The target is a DUF4142 domain-containing protein from Halomonas, and the sequence used here may be just one domain of it.

Target sequence: MSLVAGAALASYDREAVQATLRALHQHQAELSALAEERLERDAVVELANTLERDHAVLDAWLVETDVDTPAADSHPPLGDRDAYVALQEREGDAFETAYLAYQENLLRAAIDYLERQRPEAVEELTEFDNHLRVTRESLRKNLALVESLR

The site is mostly helical, centred on target residues Glu52 to Glu64, where nonpolar and charged side chains mingle, with a second patch around Lys141. The binder is a 64-residue miniprotein that meets it with two helices.

Starting binder: MNEETRKALDQIALELVKLYAKRLENGTLKDKSIDFLKQLKKFYGDDNEELIEIADEILEKVKK

The predicted pose of the binder on its target:
């Protein structure tokens, strides 16, 4: 029982995390394009714009402060593929309801993912750790806004 | 709390645009950074004249 399995869980794979976040931010841009076509209520349009804006700056910051790592090849990253396919089929009020539910689930999955990436080691926080912290905080803000509109 | 995160993102956007200006001076600005710059101007420029002025100067110089 003295295997170092716990130590492996205390470290994260920086490139894998970066690739996953790149895919998440690009997926949010994809969702925003769909939402722009179909959302009608101004408050939800403002939400979609806020998500696109936040994820655009986070993606740019990620790329400009580290090695240019391509986005992960999963679509949707961290999201429910069947739910995303279903979302694309909806319009009007049904789209809005599905969009908000999809965003809530996606944002919760992303937050849970980043919580699992926290280092357990006592070493000083790196610049990438700070990026992850700001990203987590931004995702929590995004989630709270989604919840306020459901 | 939501306001603090928003202010952090606003500041990050401005710092990125300043970084892009420095990279343009050094000859190291990448094409993908131009795409990010256009997004930052679109989303963060309305509330930040300094950001707009720097972004426009960069875009003008790369266009020539």
């Amino acid at each position: 029982m003295s295997l170092v399995a716990g130590a492996a869980l205390a470290s994260y794979d920086r490139e894998a995390v970066q690739a996953t976040l790149r895919a998440l931010h690009q997926h949010q841009a994809e969702l925003s394009a769909l939402a722009e076509e179909r959302l009608e209520r101004d408050a939800v349009v403002e939400l979609a714009n806020t998500l696109e804006r936040d994820h655009a700056v986070l993606d740019a910051w990620l790329v400009e402060t580290d090695v240019d790592t391509p986005a992960a090849d999963s679509h949707p990253p961290l999201g429910d593929r069947d739910a995303y396919v279903a979302l694309q089929e909806r319009e009007g009020d049904a789209f809005e309801t599905a969009y908000l539910a999809y965003q809530e689930n996606l944002l919760r999955a992303a937050i849970d993912y980043l919580e699992r990436q926290r280092p357990e080691a006592v070493e000083e926080l790196t610049e990438f750790d700070n990026h992850l912290r700001v990203t987590r905080e931004s995702l929590r803000k995004n989630l709270a806004l989604v919840e306020s509109l459901r | 709390m939501n306001e603090e995160t928003r202010k952090a993102l606003d500041q990050i956007a401005l710092e990125l645009v300043k970084l892009y200006a420095k990279r343009l001076e050094n000859g190291t600005l990448k094409d993908k950074s131009i795409d990010f710059l256009k997004q930052l101007k679109k989303f963060y420029g309305d509330d930040n004249e300094e950001l707009i002025e720097i972004a426009d100067e960069i875009l003008e110089k790369v266009k020539k």

All structures and binding effects described here come from computation, and none is measured.

## Design 1

What happens with p.Lys32Tyr and p.Phe36Met in the binder's second helix? Lys32 touches the target's Val63, and Phe36 covers Asp59, Ala60 and Val63.

Result: The design is predicted to bind more weakly than the start. Tyr32 keeps Val63 and adds Val67, but Met36 touches only Ala60. A flexible methionine may cover this patch less well than a flat ring.

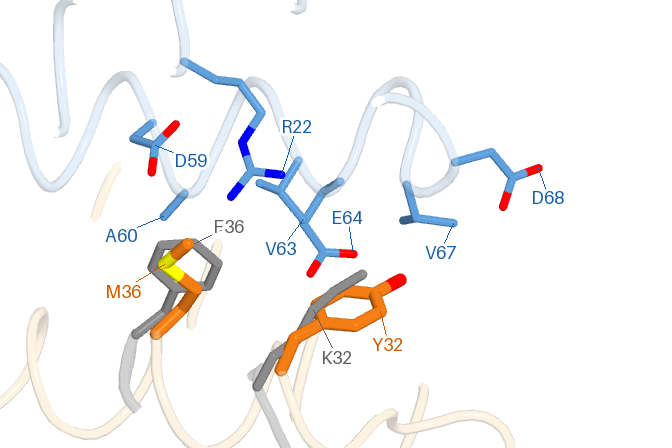
The swaps p.Phe36Met and p.Lys32Tyr near Asp59, Ala60, Val63 and Val67, with old side chains gray, new ones orange and target residues blue. These views use one predicted model apiece and draw its polar contacts as dashes; only those that persist from model to model count as bonds in the text.

## Design 2

How do p.Leu9Phe and p.Leu19His fare in the first helix? Leu9 sits against the target's Asp54, Val57 and Leu58, and Leu19 against Glu64.

Result: Predicted binding is greatly reduced, and no reliable bound arrangement emerges. Phenylalanine may crowd the space leucine fills, though the histidine could also be responsible.

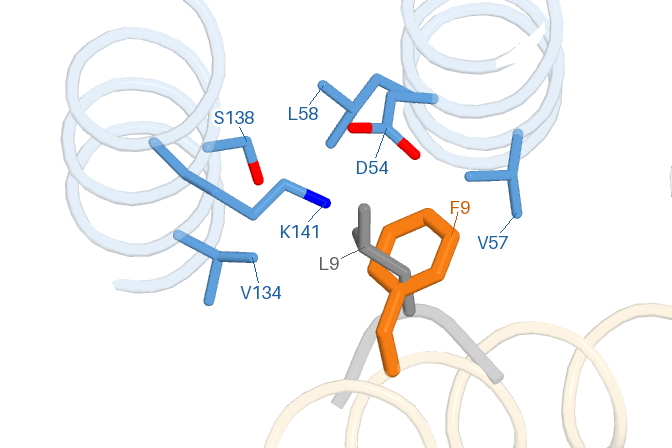
The swap p.Leu9Phe beside target Asp54, Val57 and Leu58.

## Design 3

What follows from p.Arg23Leu with p.Phe36Ala? Arg23, in the first helix, forms a salt bridge with the target's Glu64, while Phe36 spans Asp59, Ala60 and Val63.

Result: The design is predicted to bind far more weakly, with its placement uncertain. A charge pair and a broad ring disappear together, and either loss could matter.

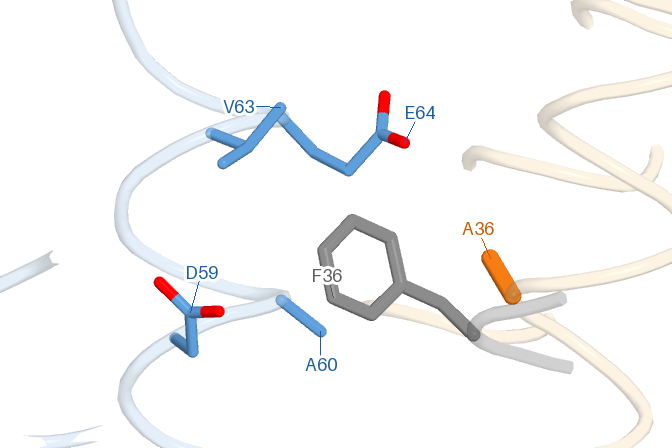
The swap p.Phe36Ala beside target Asp59, Ala60 and Val63.

## Design 4

What do p.Ser33Glu and p.Phe43Leu do in the second helix? Ser33 hydrogen-bonds to the target's Glu64, and Phe43 lies over Glu52, Arg53 and Ala56.

Result: Predicted binding is sharply reduced, leaving no dependable model of the complex. Glu33 would put a negative charge beside Glu64, a plausible source of repulsion, but the swaps are not separated.

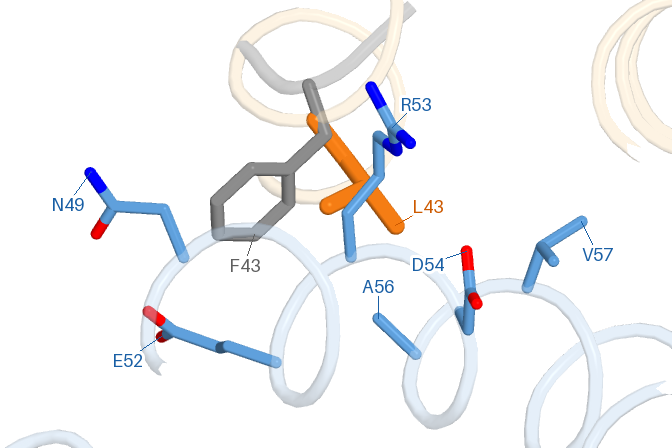
The swap p.Phe43Leu beside target Glu52, Arg53 and Ala56.

## Design 5

And p.Asn2Leu with p.Phe43Gln? Asn2, at the start of the first helix, only grazes the target's Lys141, while Phe43 rests on Glu52, Arg53 and Ala56.

Result: This design is predicted to bind much more weakly and finds no convincing position. Since Asn2 touches so little, losing the nonpolar surface at 43 is the likelier cause.

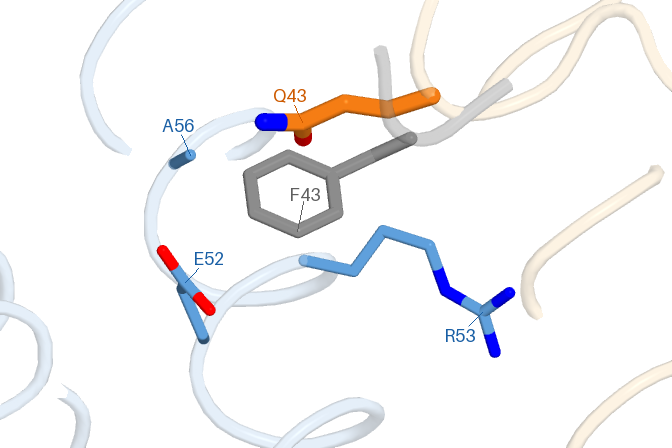
The swap p.Phe43Gln beside target Glu52, Arg53 and Ala56.

## Design 6

What comes of p.Leu9Lys and p.Leu16Ile? Leu9 contacts the target's Asp54, Val57 and Leu58, and Leu16, two turns along, contacts Ala60, Trp61 and Glu64.

Result: Predicted binding is greatly reduced, and the binder cannot be placed with confidence. Lysine would bring a charge against nonpolar side chains, and isoleucine's branching near the backbone may also fit poorly.

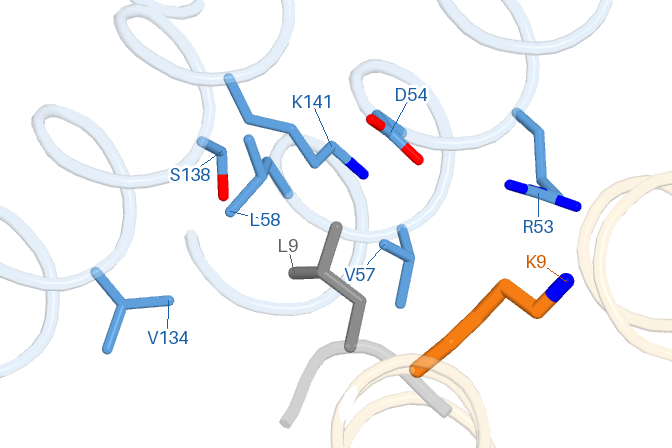
The swap p.Leu9Lys beside target Asp54, Val57 and Leu58.

## Design 7

How does p.Leu29Val combine with p.Phe36Ala? Leu29 lies in a binder loop without lasting target contact, while Phe36 covers the target's Asp59, Ala60 and Val63.

Result: The design is predicted to bind far more weakly, with no trustworthy arrangement. Both designs containing Ala36 fare this way, which points to the missing ring, although neither isolates it.

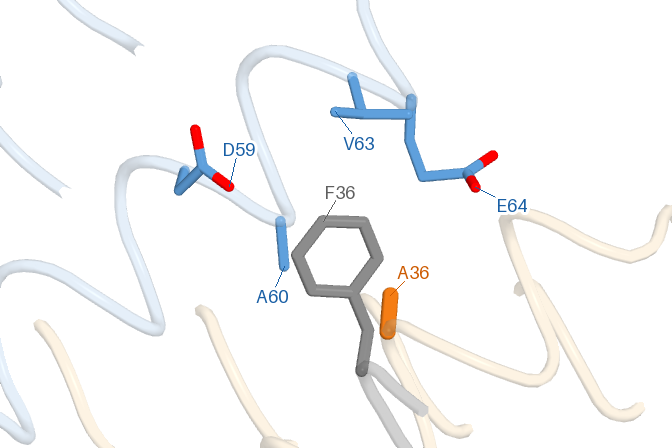
The swap p.Phe36Ala beside target Asp59, Ala60, Val63 and Glu64.

## Design 8

What does p.Leu9Asn do alone? The leucine nestles against the target's Asp54, Val57 and Leu58.

Result: Predicted binding is severely reduced, and the complex is uncertain. This single swap shows that position 9 matters. Together with the phenylalanine and lysine designs, it suggests a need for a nonpolar side chain of about leucine's size.

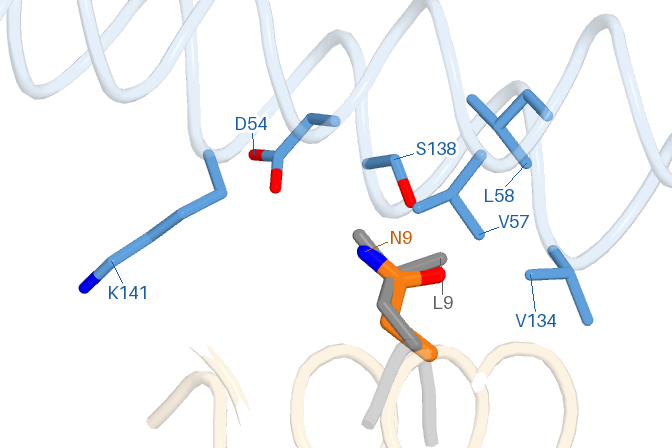
The swap p.Leu9Asn beside target Asp54, Val57 and Leu58.

## Design 9

What about p.Leu40Phe and p.Asp47Lys? Leu40, in the second helix, touches the target's Val57, and Asp47 sits in a loop with no consistent target contact.

Result: The design is predicted to bind more tightly and becomes the best design so far, so both swaps carry forward. Neither new residue holds a steady target contact here, leaving the gain without a direct explanation. Elsewhere, binder Lys30 reaches Val63 and Lys42 forms a salt bridge with Glu52, while Leu16 loses Glu64.

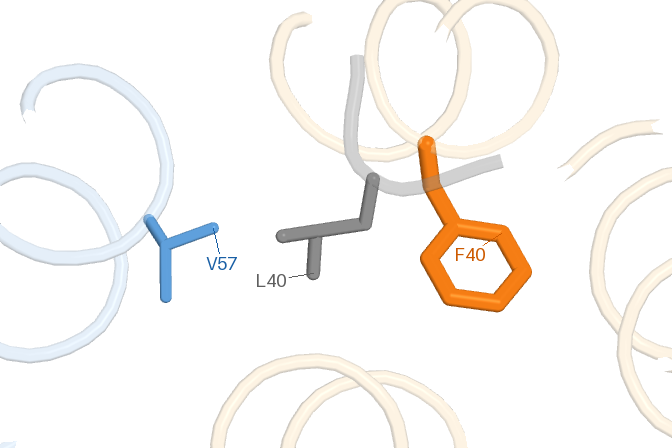
The swap p.Leu40Phe beside target Val57.

## Design 10

How do p.Arg23Asn and p.Lys32Ile fare? Arg23 pairs with the target's Glu64. Lys32 here pairs with Asp68 and lies against the like-charged Arg22.

Result: Predicted binding is greatly reduced relative to design 9, with no credible placement. Neither replacement can form a salt bridge, so this acidic end of the site probably loses two partners.

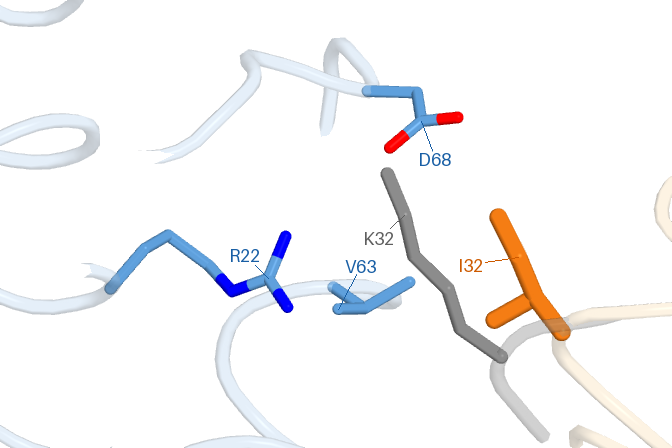
The swap p.Lys32Ile near target Arg22, Val63 and Asp68.

## Design 11

What happens with p.Ile12Leu and p.Ala13Tyr? In the first helix, Ile12 touches the target's Val57 and Trp61, and Ala13 touches Val57.

Result: The design is predicted to bind much more weakly, and its position is unresolved. Tyrosine may be too bulky for alanine's space, though the altered shape at 12 could contribute.

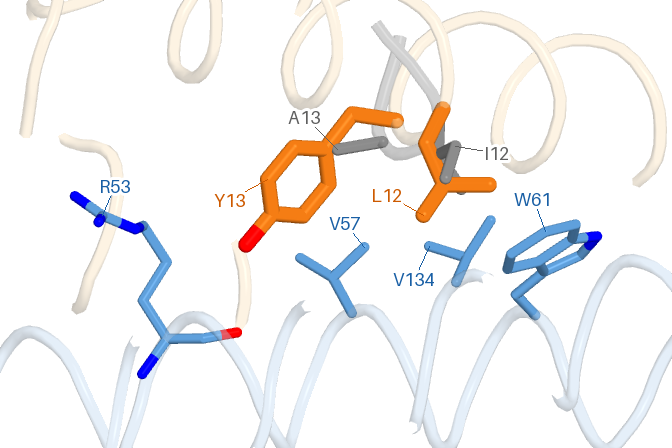
The swaps p.Ile12Leu and p.Ala13Tyr beside target Val57 and Trp61.

## Design 12

What does p.Lys42Arg do by itself? Lys42, in the second helix, makes a salt bridge with the target's Glu52.

Result: Predicted binding is improved, and this becomes the best design so far, carrying Arg42 forward. The bridge remains, perhaps better held by arginine's broad charged group. Binder Leu16 regains Glu64, Phe36 shifts from Ala56 and Val57 to Asp59 and Val63, and Lys30 lets go of Val63.

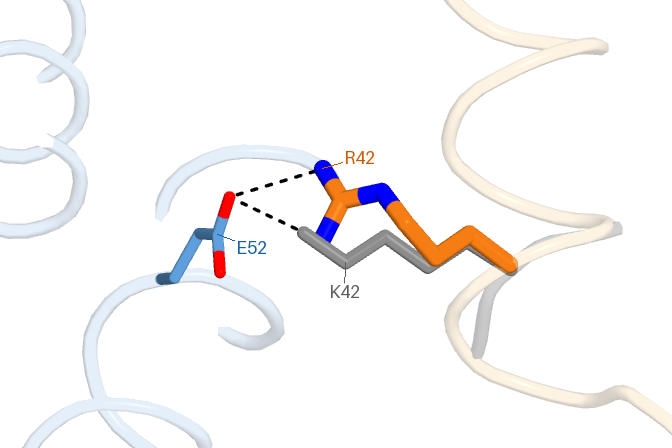
The swap p.Lys42Arg beside target Glu52.

## Design 13

What follows from p.Tyr20Asn? Tyr20, in the first helix, leans on the target's Glu64.

Result: The design is predicted to bind far more weakly than design 12 and lacks a reliable bound model. Asparagine may be too short to replace the ring's packing, either against Glu64 or within the binder.

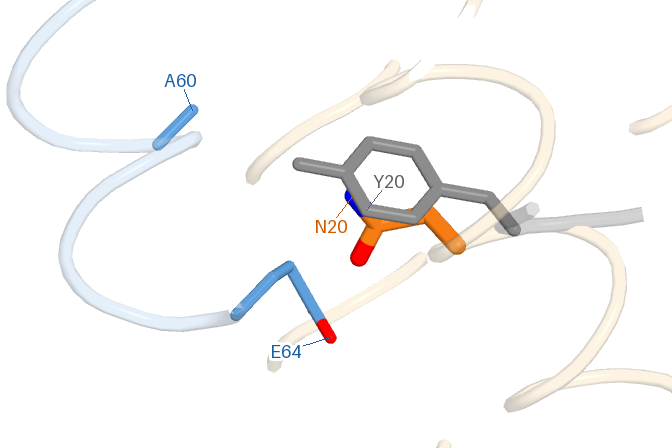
The swap p.Tyr20Asn near target Ala60 and Glu64.

## Design 14

How about p.Asn2Tyr and p.Gln39Val? Asn2 now rests on the target's Lys141, and Gln39, in the second helix, just brushes Ala56.

Result: Predicted binding is essentially unchanged, and design 12 stays. Tyr2 touches Arg140 as well as Lys141, and Val39 still only brushes Ala56. Binder Phe40 gains Ala56, while Phe43 trades it for Asn49. Extra contacts evidently need not bring a net gain.

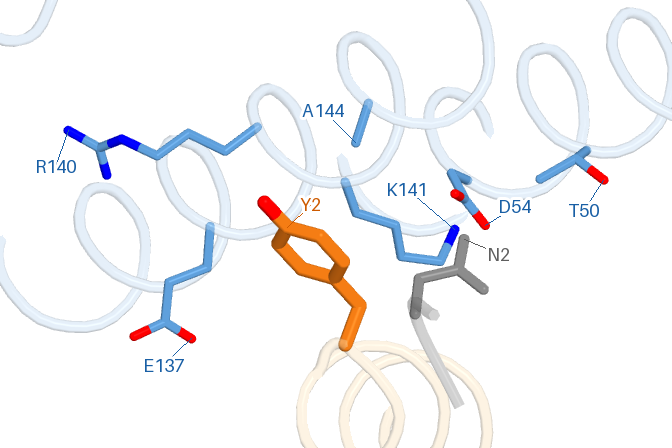
The swap p.Asn2Tyr near target Arg140 and Lys141.

## Design 15

What does p.Lys32Gln do alone? Lys32 touches the target's Val63 and sits close to the positive Arg22.

Result: Predicted binding is greatly reduced. Gln32 keeps Val63 and hydrogen-bonds to Arg22, but the binder shifts, with Phe36 losing Asp59 and Val63, and Phe40 losing Val57. Lysine's charge may help position the helix, perhaps through the Asp68 pairing seen in some models.

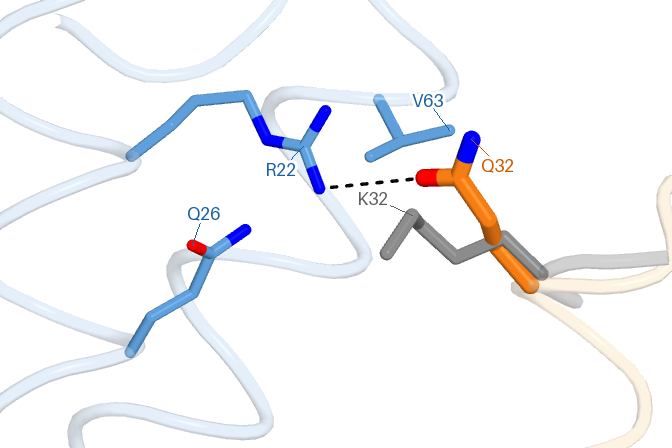
The swap p.Lys32Gln near target Arg22 and Val63.

## Design 16

What comes of p.Asn2Asp with p.Phe43Leu? Asn2 contacts the target's Lys141, and Phe43 contacts Glu52, Arg53 and Ala56.

Result: Predicted binding is about the same, so neither swap is kept. Asp2 retains Lys141, and Leu43 retains Glu52 and Arg53. Binder Arg6 gains a salt bridge to Asp54 and Phe40 reaches Ala56, while Leu16 and Ser33 lose Glu64. Leucine is tolerated here, casting more suspicion on Glu33 in design 4, although the backgrounds differ.

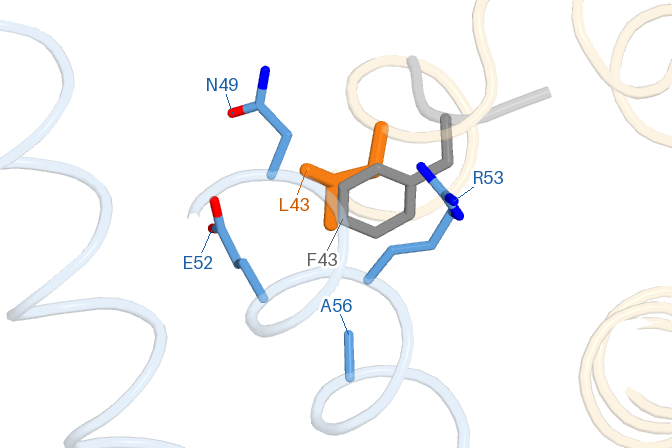
The swap p.Phe43Leu near target Glu52, Arg53 and Ala56.

## Design 17

What do p.Asn2Phe and p.Ala8Glu do in the first helix? Asn2 touches the target's Lys141, and Ala8 has no lasting target contact.

Result: The design is predicted to bind more tightly, and both swaps are kept. Phe2 lies across Arg140, Lys141 and Ala144, while Glu8 forms a salt bridge with Arg133 despite the nearby negative Glu137. Both plausibly extend the hold on this second patch, but their shares are unknown.

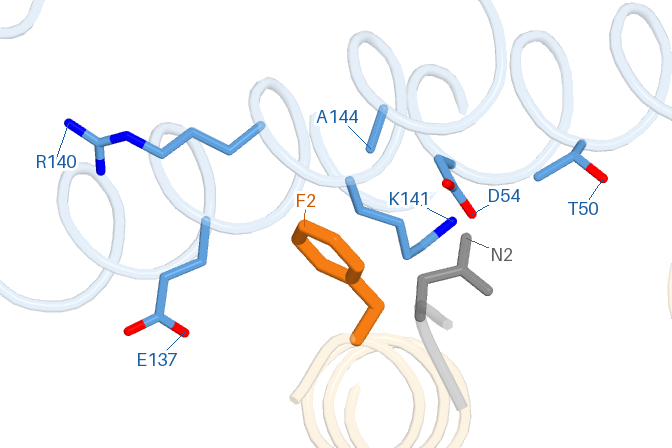
The swap p.Asn2Phe beside target Arg140, Lys141 and Ala144.

## What the target wants

Design 17 is the overall best, combining p.Asn2Phe, p.Ala8Glu, p.Leu40Phe, p.Lys42Arg and p.Asp47Lys. It is predicted to bind far more tightly than the start, with a confidently modelled interface.

Final binder: MFEETRKELDQIALELVKLYAKRLENGTLKDKSIDFLKQFKRFYGDKNEELIEIADEILEKVKK

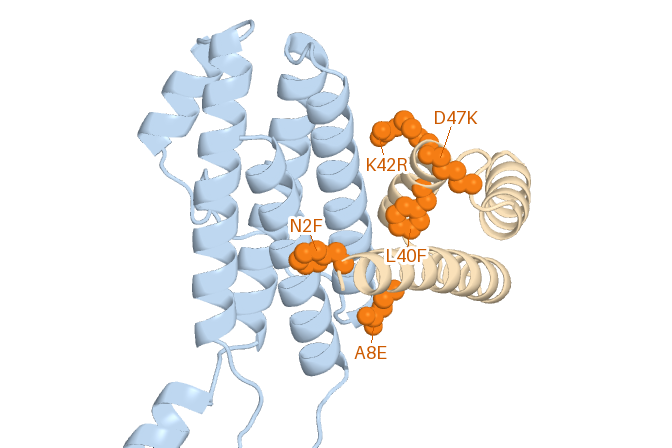
The final complex, with the target pale blue, the binder pale orange and side chains that differ from the start as orange spheres.

The predictions favor a closely fitted nonpolar core. Binder Leu9, Ile12, Ala13 and Leu16 cover the target's Val57, Leu58, Ala60 and Trp61. From the second helix, Phe36 covers Ala60 and Val63, Phe40 meets Val57 and Ala60 in the final model, and position 43 appears to need a sizeable nonpolar side chain over Glu52 and Arg53.

Around that core, they favor complementary partners: binder Tyr20, Arg23 and Ser33 at the target's Glu64, Lys32 near Asp68, and Arg42 at Glu52. Phe2 and Glu8 together suit the patch from Arg133 to Ala144.

The clearest things to avoid, each tested singly, are asparagine at binder position 9 or 20 and glutamine at 32. Paired swaps also caution against bulk at 9 or 13, a smaller side chain at 36, a polar one at 43, a negative charge at 33 and loss of the positive charge at 23.